A proline on a loop of the target, cradled by aromatic side chains of the binder, was the most distinctive residue of this site. The target was a small CPxCG-related zinc finger protein from Rhodobacterales, and the binder was a nanobody (VHH). Every structure and change in binding described here came from computation, not measurement.

Target sequence: MAYRDPEPLTCPSCAKRAELVWLVGEGPNTKPGEGAAYVQILDPGPWLERTTDTAPAWHGTLTCPACGATVLTRP

Starting nanobody: QLQLVESGGGLVQAGGSLRLSCTASGSPDYMGWFRQGPGKEREFVAVINWESGSTYYVDSVKGRFTISRDNAKNTLYLQMNSLKSEDTAVYYCAAYVYVGGIVHTYWGKGTRVTVSS

Backbone model:
Amino acid sequence: MAYRDPEPLTCPSCAKRAELVWLVGEGPNTKPGEGAAYVQILDPGPWLERTTDTAPAWHGTLTCPACGATVLTRP
Amino acid sequence: QLQLVESGGGLVQAGGSLRLSCTASGSPDYMGWFRQGPGKEREFVAVINWESGSTYYVDSVKGRFTISRDNAKNTLYLQMNSLKSEDTAVYYCAAYVYVGGIVHTYWGKGTRVTVSS
Repeated sequence: MAYRDPEPLTCPSCAKRAELVWLVGEGPNTKPGEGAAYVQILDPGPWLERTTDTAPAWHGTLTCPACGATVLTRP
Repeated sequence: QLQLVESGGGLVQAGGSLRLSCTASGSPDYMGWFRQGPGKEREFVAVINWESGSTYYVDSVKGRFTISRDNAKNTLYLQMNSLKSEDTAVYYCAAYVYVGGIVHTYWGKGTRVTVSS
């Protein structure tokens, strides 16, 4: 079972705000946030996505298109 | 250095349509459109992932504007329909290139769109 998990992000440089939506995958009995082994970007919003790894979870950076600042990193 | 040349701006009556073009000298990772109205800051309009074609639009243009690309021509388009006076602005093409995980942003010189009533 998977569910949508919205996360509002704010650019640290220009203060632009936009929502990122995660797709969170669970095992049959996993509570939200528990054992969230599958976490992928469902909707990156306006943020520029640079992906470095997707299995089992998304890793990469999101960048503000207006000013180029990093708004999110999952190393 | 990536170079961007916009075209297609002009004077149009409210309710009308225009198509903007932007030709890039190379292949970016993303391209997008921004606009700057009189006395206002430059604002985001739309962005497209160059490889996948995935798009995102600011709410004020959803359903009226369509961003698209032609990978073979390295050309970005913005189809603007149902134009309003609030759409009057200089429209800028942007391109984004990742080098070693760092984004490099390139801007065009802009093309003017004037929407009259």

Residues are numbered sequentially along each chain, not by an antibody scheme. In the starting model the proline, target P65, lay against binder F34, F44 and Y96. Binder F34 also reached target A66, while binder F44 and Y56 covered another target loop, at G45 and P46. Along the target's strands, binder Y30 met L48 and E49, and binder Y98 met R50. Binder V103 spanned target T63 and the loop residue G68.

Each mutant was made from, and compared with, the best design so far, called the reference. The starting nanobody was the first reference.

## Mutant 1: Y96→W

The substitution Y96→W was predicted to destabilize the complex severely and was not kept. In the reference, binder Y96 rested against target L48 and P65 and hydrogen-bonded to the P65 backbone, bridging a strand and a loop. The mutant could not be placed reliably on the target, so its contacts were unknown. Tryptophan is aromatic too, but it is bulkier and has no hydroxyl, and either difference may have spoiled the fit.

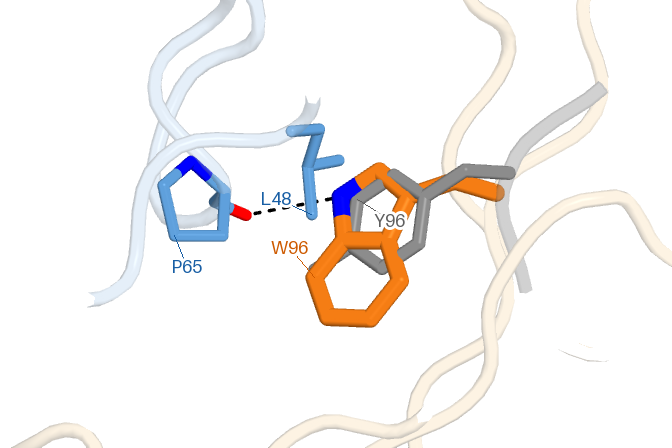
Binder Y96→W beside target L48 and P65, with the old side chain in gray, the new one in orange and target residues in blue. Each close-up shows one of several predicted models, with close polar atoms joined by dashes; some don't hold up in repeat predictions, and the text doesn't count them.

## Mutant 2: Y30→F and V103→S

Combining Y30→F with V103→S gave a far poorer predicted binder, and the reference stood. Binder Y30 had lain against target L48 and E49, with a hydrogen bond to the E49 backbone, and binder V103 had touched target T63 and G68. No dependable pose emerged for the mutant. Phenylalanine lacks tyrosine's hydroxyl, and serine offers less packing surface than valine, but this mutant could not apportion the loss between them.

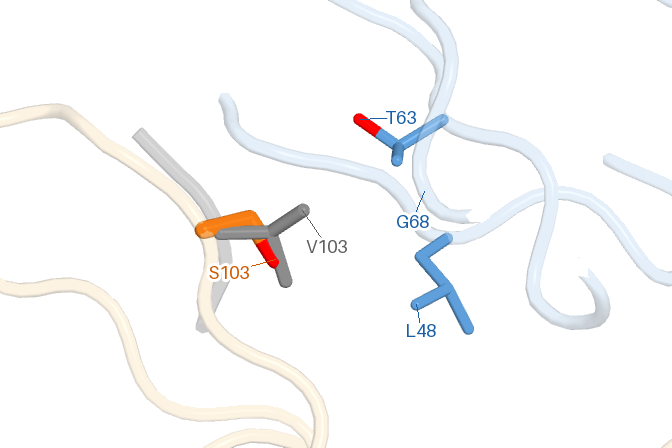
The V103→S substitution near target L48, T63 and G68, with the mutant laid onto the reference pose.

## Mutant 3: Y30→E

With Y30→E, the modelled interface deteriorated sharply, and the substitution was dropped. The binder lost the ring that had covered target L48 and E49, and its position on the target became uncertain. Glutamate is a poor partner for a leucine side chain, and it would also bring a negative charge close to target E49. Lost packing and repulsion were both plausible causes.

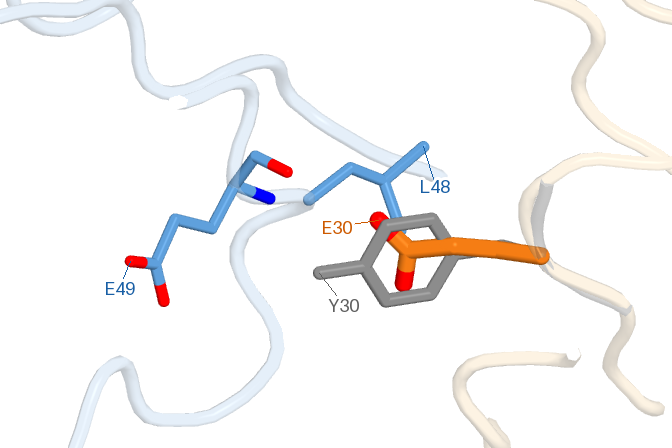
Binder Y30→E, overlaid on the reference pose beside target L48 and E49.

## Mutant 4: Y98→F and G101→Y

The predicted effect of Y98→F together with G101→Y was negative, so the pair was set aside. Binder Y98 had leaned on target R50, which binder G101 only grazed. The mutant's pose was too uncertain to show new contacts. Removing a hydroxyl is a smaller chemical change than putting a large ring where there was no side chain, which made crowding at position 101 a reasonable guess, although neither substitution was isolated.

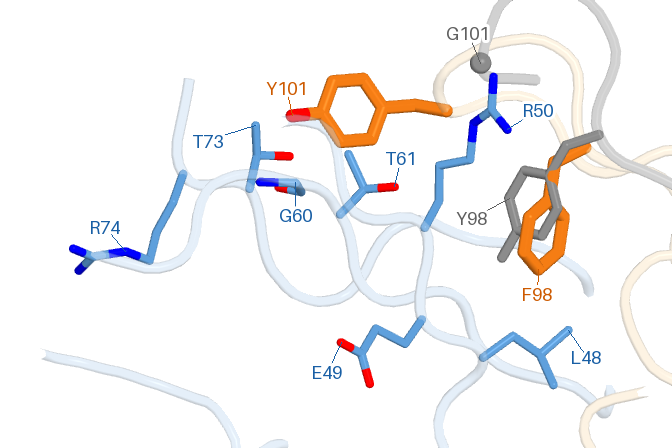
Binder Y98→F and G101→Y on the reference pose, among target residues including L48, E49, R50 and T61.

## Mutant 5: G101→K

G101→K was predicted to diminish binding greatly and was not carried forward. Glycine had made only glancing contact with target R50, and the lysine mutant had no well-defined placement. Lysine would put a positive charge beside that arginine, so electrostatic repulsion was a likely explanation.

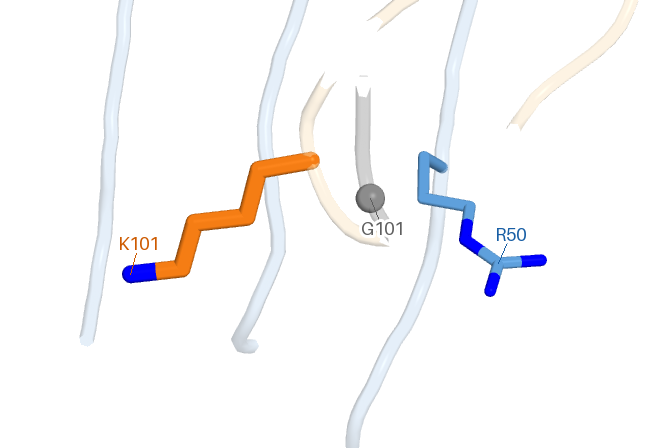
Binder G101→K next to target R50, superimposed on the reference pose.

## Mutant 6: V103→S

On its own, V103→S made a much poorer predicted binder, leaving the reference unchanged. Valine had sat against target T63 and G68, whereas the serine mutant yielded no trustworthy pose. Serine was probably too small to fill that space. This substitution was thus enough to cause a loss like that of mutant 2, though that did not show Y30→F to be harmless.

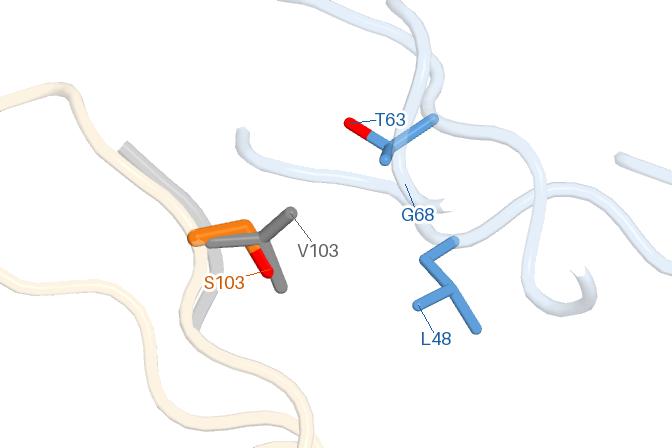
Binder V103→S, placed on the reference pose with target L48, T63 and G68.

## Mutant 7: Y98→R

Y98→R had a strongly negative predicted effect and was discarded. The ring of binder Y98 had lain against target R50, and without it the complex could not be modelled with confidence. Aromatic rings suit arginine because they can pack along its chain or face its flat, charged end. A second arginine would instead bring like charges together, which probably contributed to the loss.

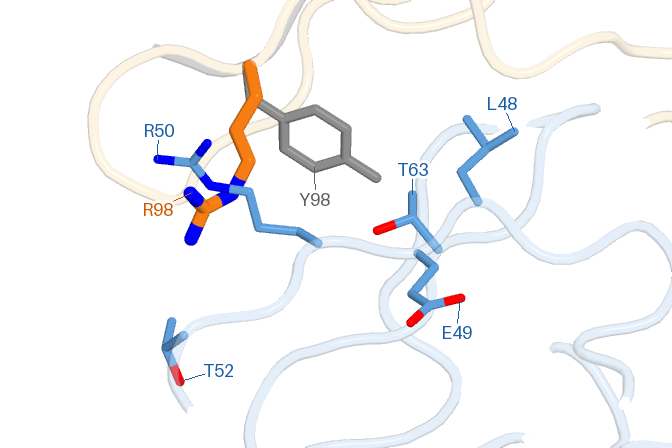
Binder Y98→R laid onto the reference pose, with target L48, E49, R50, T52 and T63.

## Mutant 8: Y98→K

The substitution Y98→K was likewise predicted to destabilize the complex greatly, and tyrosine stayed. Again there was no reliable pose to show what replaced the contact with target R50. Lysine and arginine differ in shape, but both are positive and neither is aromatic. Their shared outcome suggested that position 98 needed a ring, a neutral side chain or both.

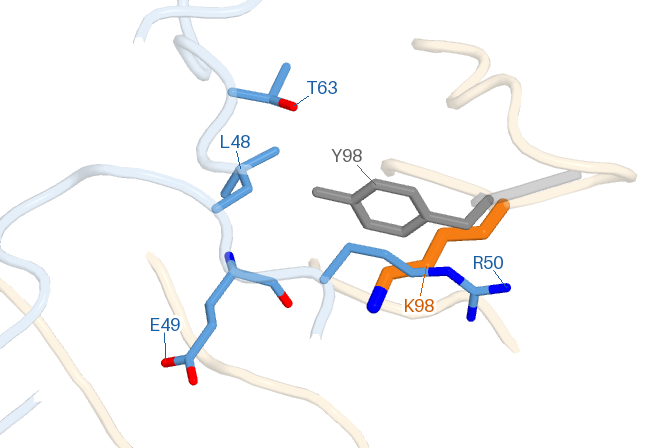
Binder Y98→K near target L48, E49, R50 and T63, shown on the reference pose.

## Mutant 9: Y30→A and V103→K

When Y30→A was paired with V103→K, the modelled interface deteriorated badly, and neither was retained. The mutant found no convincing position on the target. Alanine could hardly reproduce the packing of binder Y30 on target L48 and E49, or its hydrogen bond. Lysine put a long, charged chain where valine had met target T63 and G68. Either substitution, or both, could have been responsible.

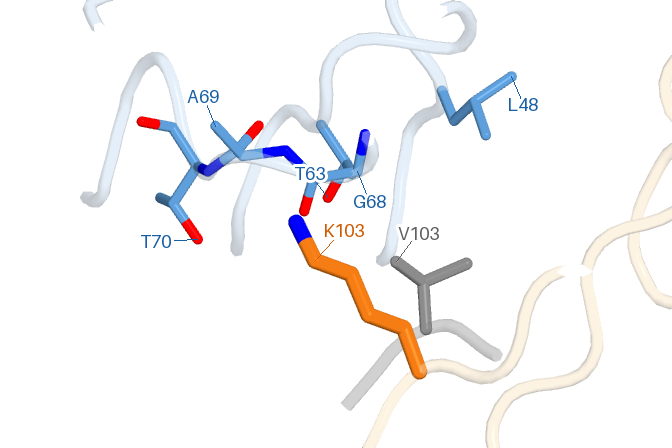
The V103→K substitution with target L48, T63, G68, A69 and T70, the mutant overlaid on the reference pose.

## Mutant 10: G101→L

G101→L was predicted to boost binding, and this mutant became the reference. Where glycine had scarcely reached target R50, leucine packed against R50, T52 and T61 on the target's strands. A branched, uncharged side chain can cover threonine methyl groups and the hydrocarbon stem of arginine without the repulsion expected from lysine, which may explain why the two fared so differently.

Contacts also shifted elsewhere. Binder D29 gained a salt bridge to target R50, and the backbone of binder G100 gained a hydrogen bond to the same arginine. Binder Y30 stopped packing against target E49 but kept its bond to that backbone. Some of the benefit may therefore have been indirect.

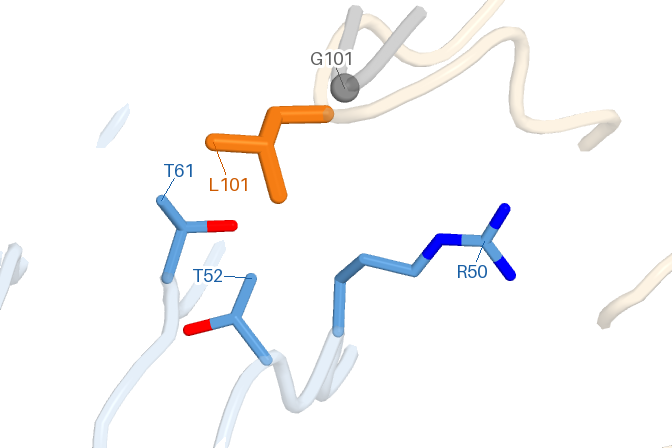
Binder G101→L with target R50, T52 and T61.

## Mutant 11: D29→Q

D29→Q produced a better predicted binder and was carried forward alongside L101. Binder D29 had formed a salt bridge with target R50, whereas glutamine only brushed that residue, so the contacts did not explain the gain. In general, a surface salt bridge can be worth little, because both charges give up favorable interactions with water to form it.

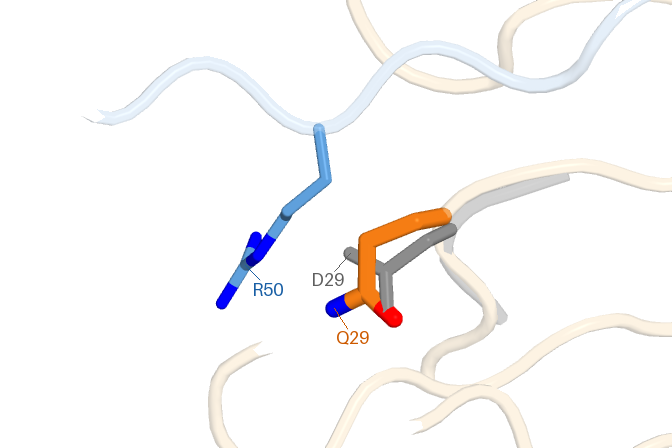
Binder D29→Q beside target R50.

## Mutant 12: Y98→F and V103→Q

With Y98→F and V103→Q together, the modelled interface improved, and both entered the reference. Binder F98 kept tyrosine's contact with target R50 and also reached target L48. Binder V103 had by now been packing only against target T63. Glutamine hydrogen-bonded to T63 and to the backbone of target C64, and it rested against target G68. Meanwhile, the bond from the binder's G100 backbone to target R50 disappeared.

Glutamine reaches farther than serine and, unlike lysine, ends in a neutral amide that can both donate and accept hydrogen bonds. That may have suited this junction of strand and loop. Still, neither substitution was tested alone, so the credit belonged to the pair.

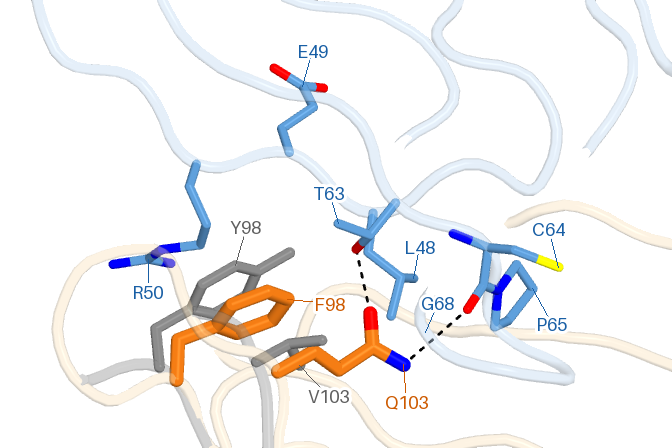
Binder V103→Q and Y98→F among target residues including L48, R50, T63, C64 and G68.

## Mutant 13: Y56→V

Y56→V was predicted to diminish binding severely, so the reference kept its tyrosine. Valine still touched target G45 and P46, as tyrosine had, but binder F44 lost its contact with target P65. Glycine and proline offer a shallow surface that a broad ring can cover better than a short, branched chain. Reduced coverage, together with the change at binder F44, may have caused the loss.

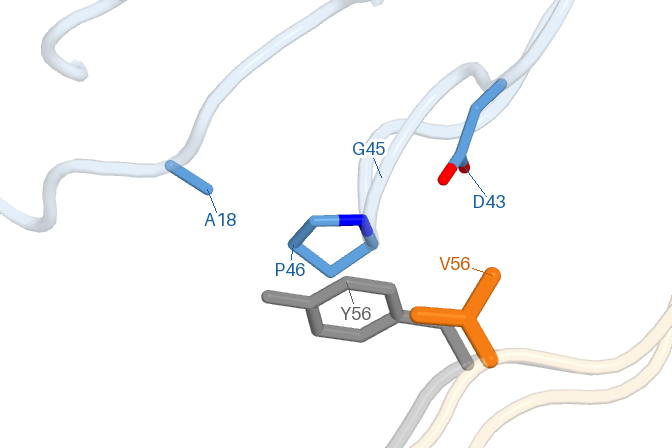
Binder Y56→V with target A18, D43, G45 and P46.

## Mutant 14: V99→I

V99→I left predicted binding essentially unchanged and was not adopted. Neither valine nor isoleucine made lasting contact with the target, even though position 99 lay between the binder's interface residues F98 and L101. The extra carbon presumably had nothing on the target to pack against.

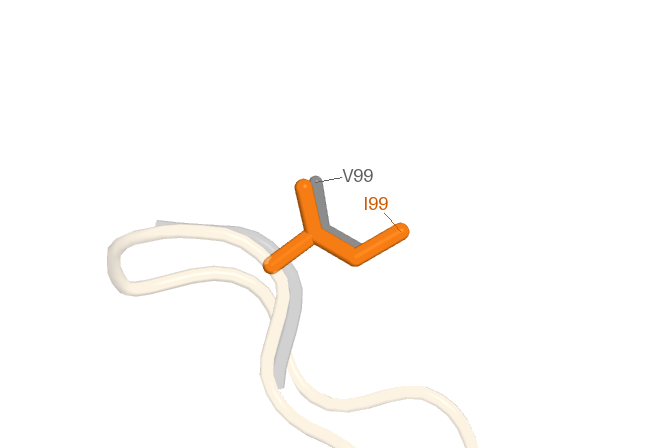
Binder V99→I, with no target residue near enough to be drawn.

## Mutant 15: Y30→F and Y96→A

The combination of Y30→F and Y96→A was predicted to destabilize the complex greatly and was rejected. Binder F30 still lay against target L48 but lacked tyrosine's hydrogen bond to the E49 backbone. Binder A96 barely reached L48 and lost both the packing and the backbone bond at target P65. Binder L101 also came away from target R50.

The outcome fitted the idea that these tyrosines anchored the binder to the target's backbone. Because a whole ring was removed as well, it could not establish the value of either hydroxyl alone.

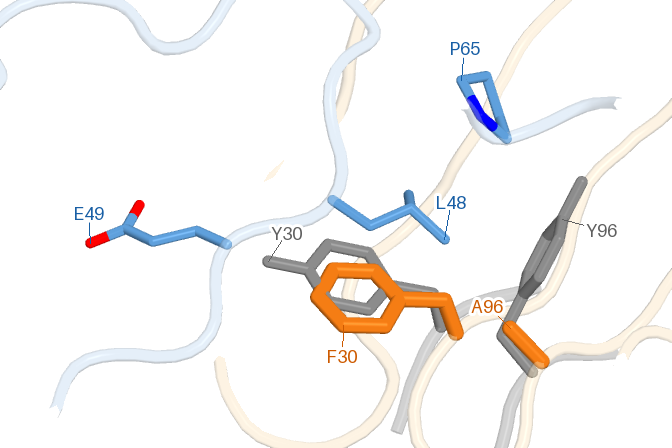
Binder Y30→F and Y96→A with target L48, E49 and P65.

## Mutant 16: Y30→K

Y30→K gave a far poorer predicted binder, and the reference held. Tyrosine had packed against target L48 and bonded to the E49 backbone, while the lysine mutant could not be positioned with any certainty. Lysine might have been expected to pair with target E49, yet both charges fared badly at position 30. Loss of the tyrosine itself was thus a simpler explanation than the sign of the charge.

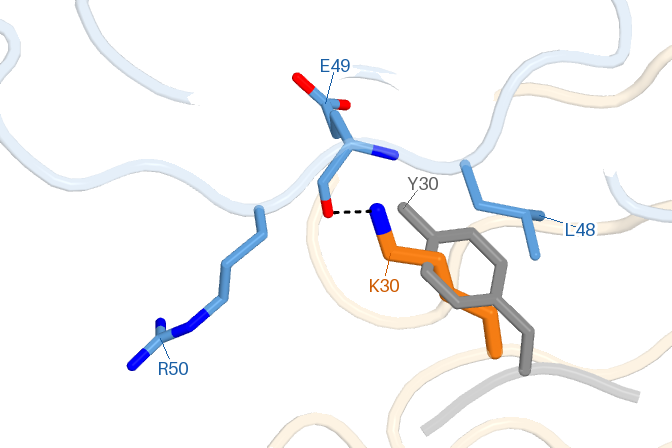
Binder Y30→K near target L48, E49 and R50.

## The resulting design

The best design overall was mutant 12, which carried D29→Q, Y98→F, G101→L and V103→Q. It was a far better predicted binder than the starting nanobody, although its interface was modelled with only moderate confidence.

Final nanobody: QLQLVESGGGLVQAGGSLRLSCTASGSPQYMGWFRQGPGKEREFVAVINWESGSTYYVDSVKGRFTISRDNAKNTLYLQMNSLKSEDTAVYYCAAYVFVGLIQHTYWGKGTRVTVSS

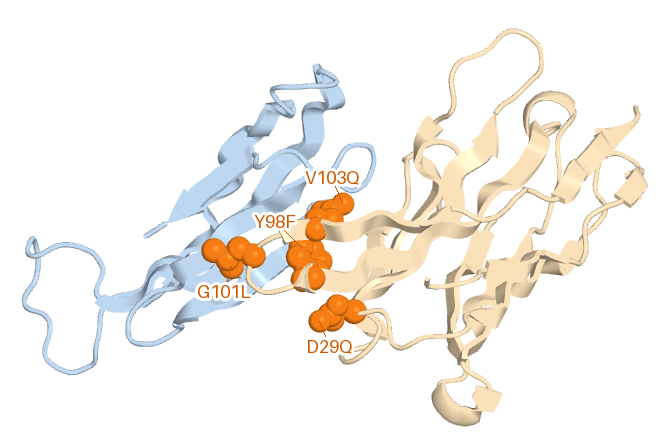
The whole final complex, with the target in pale blue, the binder in pale orange and the side chains that differ from the start as orange spheres.

## What the target wanted from a binder

The predictions favored aromatic cover over target L48 and the loops bearing P46 and P65. Binder Y30 and Y96 combined ring packing with hydrogen bonds to the target's backbone, and binder Y56 served much better than valine over target G45 and P46. Binder F34 and F44 completed this surface, although neither was varied.

Around target R50, the predictions favored neutral binder side chains: an aromatic ring at 98, leucine at 101 and, for unclear reasons, glutamine over aspartate at 29. At binder position 103 they favored enough reach to meet target T63 and G68, with hydrogen-bonding glutamine doing best in company with F98. Position 99 was indifferent to the one conservative substitution tried.

The changes to avoid, by these predictions, were positive charges at binder positions 98 and 101, a side chain as small as serine at 103, and replacement of the tyrosines at 30, 56 and 96. At position 96, even another aromatic residue, tryptophan, was strongly disfavored.